# Side-chain swaps in a minibinder against a CinA C-terminal domain-containing protein

The target was a CinA C-terminal domain-containing protein from Bacteria division WOR-3.

Target sequence: MIQKAVRAALARQLIRKKLTISVCESCTGGMLSSMITDRPGSSKYFVGGVIAYSNEVKRNVVGVKPATLRKHGSVSAEVVVEMARGVRRKLVADIGIAITGIAGPTGGSKKKPVGLVYLGVASRHRVSVKRLLLKGSRDTIRKRACLEALYMVTSCL

Starting binder: SYKKDVKILRALEEKAKATGKPMPPKDAKKAHDTLMDILMDYDDAPEDEKEELLALAKKYGIPANVN

Predicted complex (target, then binder):
């Protein structure tokens, strides 16, 4: 698995601070959760995740508002914030981490091209959002999104 | 290869050192992206090189404010 150094740093910080994490994945399809759980002892801080691949799952499982989806689309800063906050609340974790984006090779547009990814990290007191425009194959975009999410949550601790 | 990317990181560090100021946002973004490329493709590096890559990840990729 890639990103061993970032995952080790994250695990140390979460254990030291006694914090738990949950994830809400879309375009990454469970890859972030797999990277987190590949590290032995991850059950100490990883609660679980939701693969919110469809808008129905975003609405019904993590509580993304229908109006937000209509106004901004599923690949947006506004939706990723609600995904991160929603999974944190639903899974009763200290931190919610969310990814939504367009991994390609199709599904992009001029306004929202292939490689557009939003990351969200929500805690009780704040939320952080990051917009990425990633290059490469579908597999590269998905893996890079996961690496960037691991880095982002570590930086927010 | 990751060695080319390591050279890019070192050049950005030397540029910032020469000015005596923090990296400009454009250079900081390039340094971040370059580190991410290193981590994407070099996870399976030879064991004798992994310690150096870990040290680079700690030095440039995990800000002091997270440790």

All structures and outcomes below were predicted computationally, and none has been tested in the laboratory.

## 1. Met40 to Leu and Asn65 to Pro

Swapping the binder's Met40 to Leu and Asn65 to Pro weakened the modelled interaction relative to the parent, the best design so far, which here was the starting binder. Met40, in the binder's second helix, had rested against the target's Thr140, Lys143 and Arg144, while Asn65, in the C-terminal loop, had no stable partner. The variant could not be placed confidently on the target. Shorter, branched leucine may have fitted less well than methionine, but its effect was not separated from the proline's.

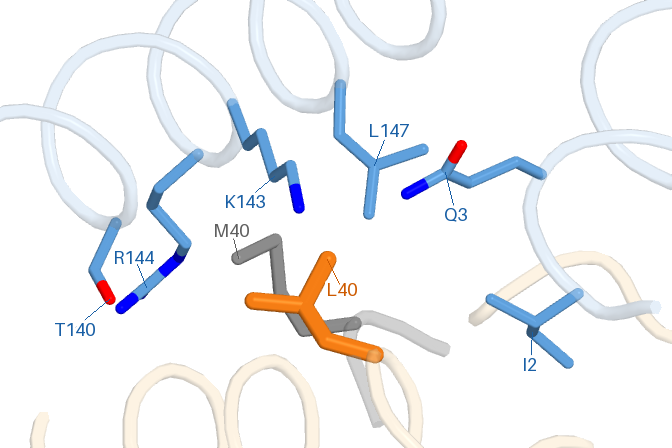
Met40 to Leu near target Thr140, Lys143, Arg144 and Leu147, with the old side chain in gray, the new one in orange and target residues in blue. Only one of the repeated predictions is pictured each time, with dashes for its possible hydrogen bonds; only those that persist from model to model count as bonds in the text.

## 2. Asn65 to Pro

On its own, Asn65 to Pro was predicted to be deleterious, and the parent was kept. The binding pose again became uncertain, although the asparagine had no lasting contact to lose. Proline restricts the backbone and may have disfavored this parent's loop conformation. The result also meant that the previous loss could not be assigned to Leu40.

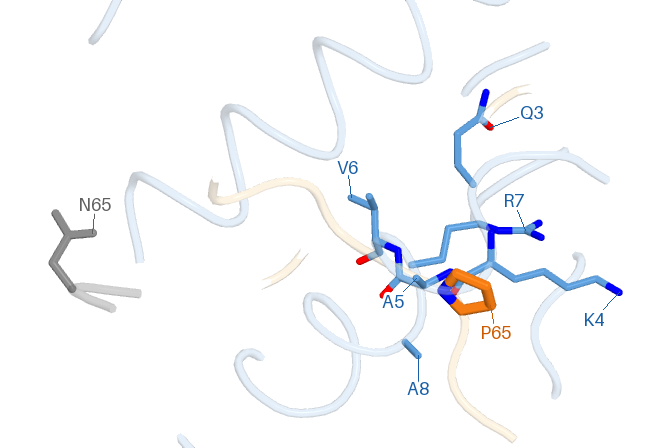
Asn65 to Pro, with the variant overlaid on the parent's pose, near target Gln3 to Ala8.

## 3. Glu13 to Tyr and Val66 to Phe

With Glu13 swapped to Tyr and Val66 to Phe, the modelled interaction grew stronger, and this variant became the parent. Neither position, in the first helix and the terminal loop respectively, touched the target consistently before or after. The binder shifted, however, and its His32 gained a hydrogen bond to Lys130 on a target strand. The benefit may therefore have been indirect, and neither aromatic residue could be credited alone.

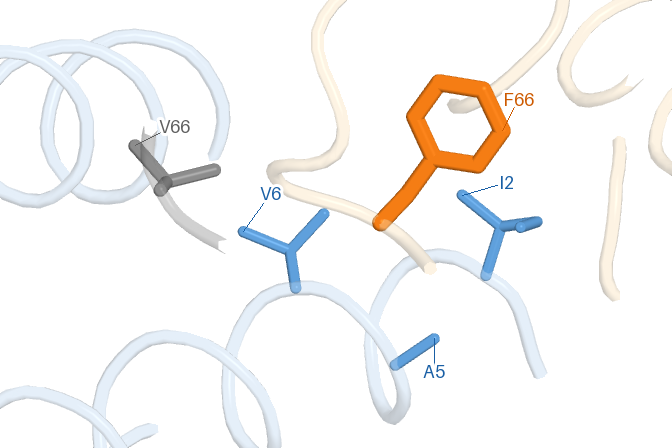
Val66 to Phe, with the old binder overlaid on the new pose, near target Ile2, Ala5 and Val6.

## 4. Leu39 to Tyr

Leu39 to Tyr gave a weaker modelled interaction and was discarded. From the second helix, the leucine had made a hydrophobic contact with the target's Leu147, whereas the tyrosine variant had no reliable pose. A large, rigid ring probably suited this site less well than a compact aliphatic side chain.

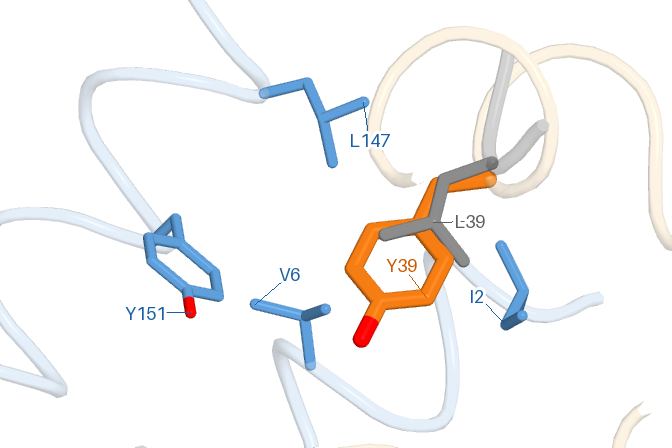
Leu39 to Tyr among target Ile2, Val6, Leu147 and Tyr151.

## 5. Asp33 to Ser, Leu35 to Ile, Leu39 to Ala and Tyr42 to Phe

Together, Asp33 to Ser, Leu35 to Ile, Leu39 to Ala and Tyr42 to Phe were predicted to be strongly deleterious. All lay in the second helix. In the parent, Asp33 sat near the like-charged target Glu148, Leu35 and Leu39 leaned on target Tyr151 and Leu147 respectively, and Tyr42 had no steady contact. No convincing complex emerged. Any relief of charge repulsion may have been outweighed by poorer hydrophobic packing, and the parent stood.

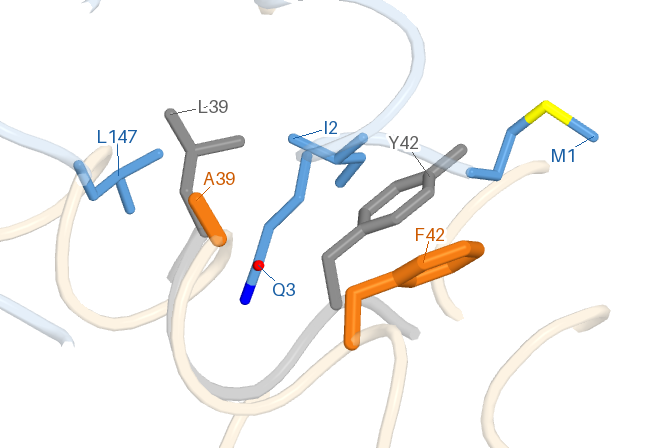
Leu39 to Ala and Tyr42 to Phe near target Met1, Ile2, Gln3 and Leu147.

## 6. Leu39 to Phe

The modelled interaction weakened when Leu39 was swapped to Phe, so leucine was retained. Phe39 kept the contact with target Leu147 and also reached Val6, while the binder's Phe66 settled against target Ala5. These added contacts did not explain the loss. Since both phenylalanine and tyrosine fared worse, the likelier problem was aromatic size or shape, rather than tyrosine's hydroxyl alone.

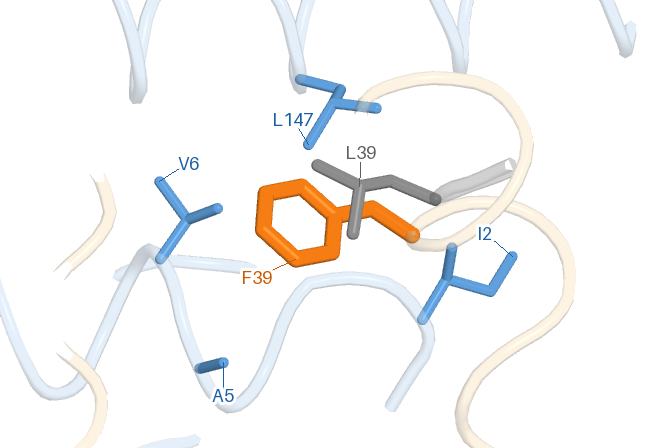
Leu39 to Phe among target Ile2, Ala5, Val6 and Leu147.

## 7. Asp33 to Tyr, Asp37 to Glu, Leu39 to Phe and Asn65 to Ser

Combining Asp33 to Tyr, Asp37 to Glu, Leu39 to Phe and Asn65 to Ser made the modelled interaction much weaker, and the set was dropped. In the parent, Asp37 of the second helix formed a salt bridge with target Arg144, and Asn65 now lay against target Tyr151 and hydrogen-bonded to Ser155. The variant's placement was unresolved. Glutamate preserved the charge but changed its reach, and bulk was added beside target Glu148 and Leu147. Phe39 alone had cost less, suggesting that the other swaps contributed.

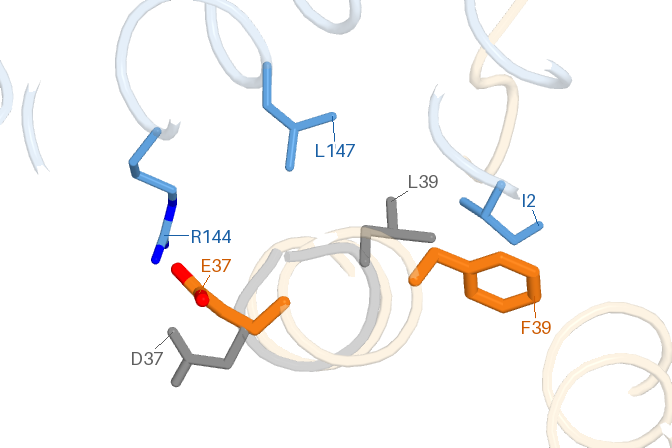
Leu39 to Phe and Asp37 to Glu, overlaid on the parent's pose, near target Ile2, Arg144 and Leu147.

## 8. His32 to Arg, Leu53 to Glu, Pro63 to Gly and Phe66 to Trp

His32 to Arg, Leu53 to Glu, Pro63 to Gly and Phe66 to Trp jointly had a large deleterious effect in the prediction and were not kept. His32, in the second helix, had hydrogen-bonded to target Lys130 and Glu148 and nestled against Glu148 and Tyr151. Pro63 in the loop only grazed Tyr151, while Phe66 and the third helix's Leu53 had no stable partners. No dependable pose remained. Histidine can both donate and accept hydrogen bonds, whereas arginine's side chain only donates and could repel Lys130, although the other swaps may also have mattered.

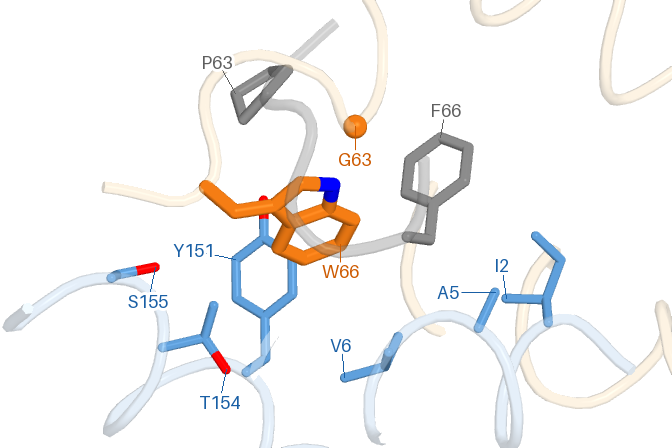
Phe66 to Trp and Pro63 to Gly, overlaid on the parent's pose, near target Ala5, Val6, Tyr151 and Ser155.

## 9. Leu35 to Ile and Asp37 to Ser

The pairing of Leu35 to Ile with Asp37 to Ser was predicted to be deleterious, leaving the parent in place. The binder no longer docked with confidence. Neutral serine could not reproduce the salt bridge to target Arg144, and isoleucine, which branches closer to the backbone, may have met Tyr151 less well than leucine. Either could have accounted for the loss.

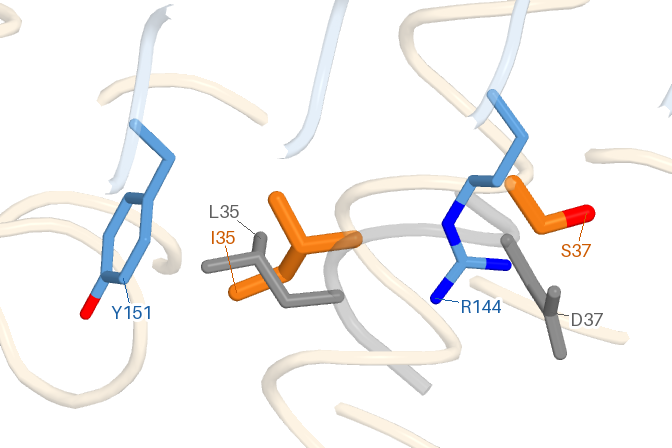
Asp37 to Ser and Leu35 to Ile beside target Arg144 and Tyr151.

## 10. Met36 to Tyr and Met40 to Trp

Swapping Met36 to Tyr and Met40 to Trp sharply weakened the modelled interaction, and neither was carried forward. Met36 had occupied the middle of the interface, against target Arg144, Leu147, Glu148 and Tyr151. Met40, one helical turn along, had covered Lys143, Arg144 and Leu147. The variant lacked a trustworthy pose, plausibly because rigid rings could not follow the target helix as flexible methionines did.

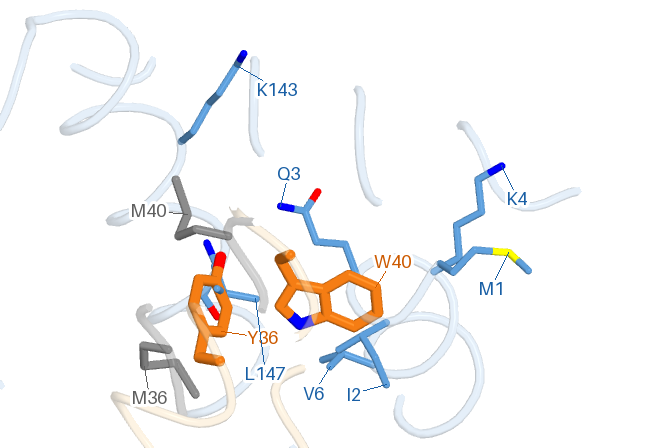
Met40 to Trp and Met36 to Tyr, overlaid on the parent's pose, near target Ile2, Val6, Lys143 and Leu147.

## 11. Met36 to Glu, Tyr42 to Phe, Ala64 to Gln and Asn65 to Tyr

A much weaker modelled interaction followed the swaps Met36 to Glu, Tyr42 to Phe, Ala64 to Gln and Asn65 to Tyr, which were all rejected. The variant had no well-defined position on the target. Tyr42 and the loop's Ala64 had made no lasting contacts, but Asn65 had engaged target Tyr151 and Ser155. Glu36 was a plausible contributor, since it put a negative charge where methionine had adjoined hydrophobic Leu147 and acidic Glu148.

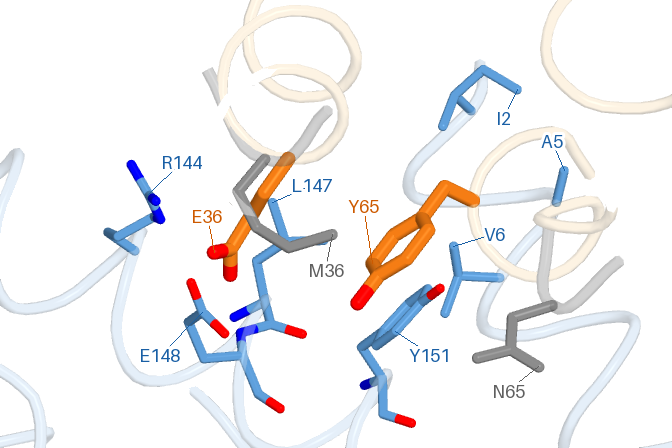
Met36 to Glu and Asn65 to Tyr, overlaid on the parent's pose, near target Arg144, Leu147, Glu148 and Tyr151.

## 12. His32 to Leu, Asp37 to Asn, Met40 to Leu and Phe66 to Lys

His32 to Leu, Asp37 to Asn, Met40 to Leu and Phe66 to Lys were together predicted to be highly deleterious, and the parent was unchanged. The pose was again uncertain. Leu32 could not make histidine's hydrogen bonds to target Lys130 and Glu148, and Asn37 lacked the charge that had paired with Arg144. Losing both polar anchors offered a reasonable explanation, though effects at positions 40 and 66 could not be excluded.

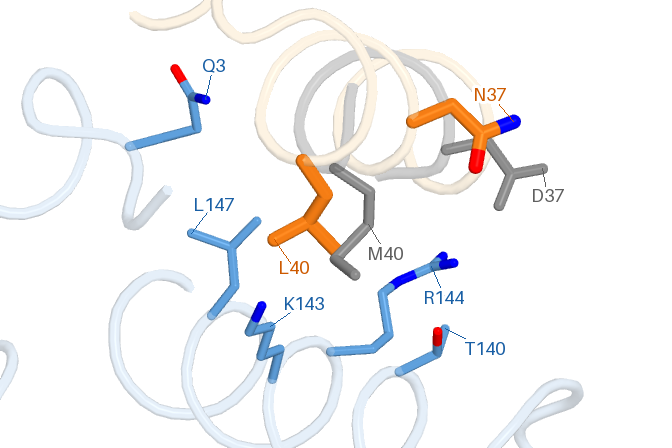
Met40 to Leu and Asp37 to Asn near target Thr140, Lys143, Arg144 and Leu147.

## 13. Leu35 to Lys and Asn65 to Ser

With Leu35 swapped to Lys and Asn65 to Ser, the modelled interaction became weaker, and both swaps were set aside. The original residues had each rested on target Tyr151, with Asn65 also bonding to Ser155. No confident arrangement replaced these contacts. A charged lysine and a shorter serine may have covered the tyrosine ring less effectively.

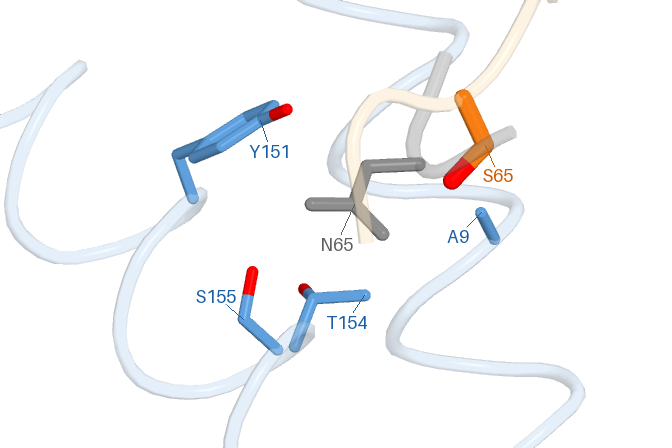
Asn65 to Ser, overlaid on the parent's pose, near target Ala9, Tyr151, Thr154 and Ser155.

## 14. Ala18 to Gly, Asp41 to Asn, Pro63 to Lys and Asn65 to Pro

The combination of Ala18 to Gly, Asp41 to Asn, Pro63 to Lys and Asn65 to Pro was predicted to be beneficial and became the new parent. Positions 18 and 41, in the first and second helices, had no persistent target contact before or after. As the pose moved, Lys63 came to lie against target Ser155, where Pro63 had merely brushed Tyr151. Pro65 gave up asparagine's contacts with both residues. Because this proline had been deleterious in round 2, its effect may have depended on the surrounding sequence, or the other swaps may have outweighed it.

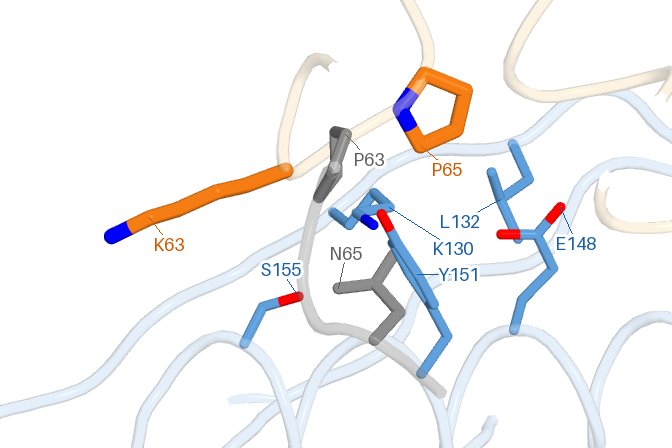
Asn65 to Pro and Pro63 to Lys, with the old binder overlaid on the new pose, near target Glu148, Tyr151 and Ser155.

## 15. Asp33 to Leu and Glu51 to Lys

Asp33 to Leu together with Glu51 to Lys greatly weakened the modelled interaction, so the parent was retained. In that parent, Asp33 formed a salt bridge with target Arg144, while Glu51 in the third helix touched target Ala5 and paired with Arg12. The variant could not be positioned reliably. Removing one negative charge and reversing the other probably spoiled the match to these arginines.

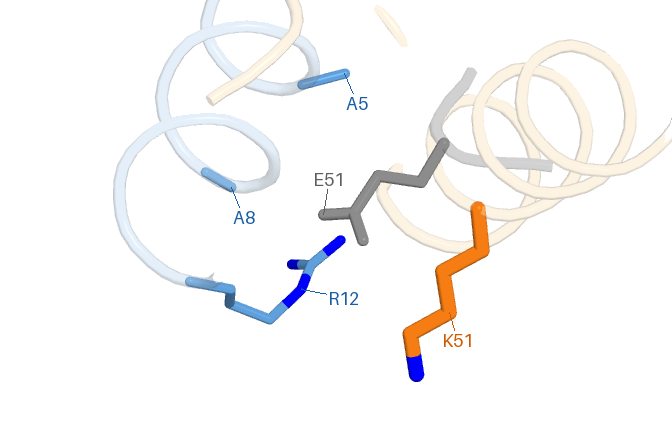
Glu51 to Lys, overlaid on the parent's pose, near target Ala5, Ala8 and Arg12.

## 16. Ala64 to Val

Ala64 to Val made the modelled interaction much stronger and was kept. Neither residue at this loop position made a steady contact, but the binder was repositioned. Its Leu39 gained packing against target Tyr151 and a backbone hydrogen bond to Gln3, while Asp33 exchanged its salt bridge with Arg144 for a backbone hydrogen bond. Branched valine may have restrained the loop and so acted indirectly.

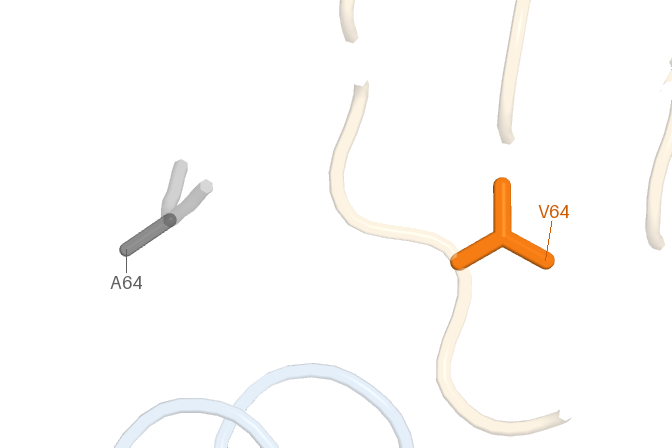
Ala64 to Val, with the old binder overlaid on the new pose and no target residue near enough to be drawn.

## The best design and what the target favored

The round 16 variant was the best overall, with a confidently modelled interface and a much stronger predicted interaction than the starting binder. It carried Tyr13, Gly18, Asn41, Lys63, Val64, Pro65 and Phe66.

Final binder: SYKKDVKILRALYEKAKGTGKPMPPKDAKKAHDTLMDILMNYDDAPEDEKEELLALAKKYGIKVPFN

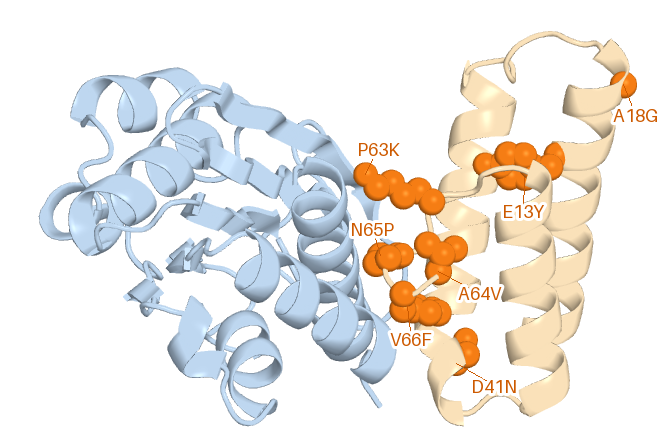
The final complex, with the target in pale blue, the binder in pale orange and side chains that differ from the start as orange spheres.

The predictions favored a binder helix with flexible or aliphatic side chains along the target's Arg144 to Tyr151 stretch: Met36 in the middle, Leu35 on Tyr151, Leu39 on Leu147 and Tyr151, and Met40 on Ile2, Arg144 and Leu147. Polar anchors flanked this core, with His32 hydrogen-bonding to target Lys130 and Glu148, and acidic Asp37 pairing with Arg144. Further along, the binder's Tyr42 lay on target Ala5, and Asp43 hydrogen-bonded to the backbone of Gln3, Lys4 and Ala5.

The favored terminal loop extended this surface. With Val64 in place, Lys63 engaged target Tyr151 and Ser155, Pro65 rested on Tyr151 and Thr154, and hydrophobic Phe66 covered Ala5 and Val6.

The clearest thing to avoid was an aromatic ring at position 39. The predictions also disfavored rings at 36 and 40, charges at 35 and 36, and replacement of His32, Asp33 or Asp37, although those swaps were tested only in combinations. Overall, they favored preserving the helix's contact residues while varying the loop and other positions outside the core.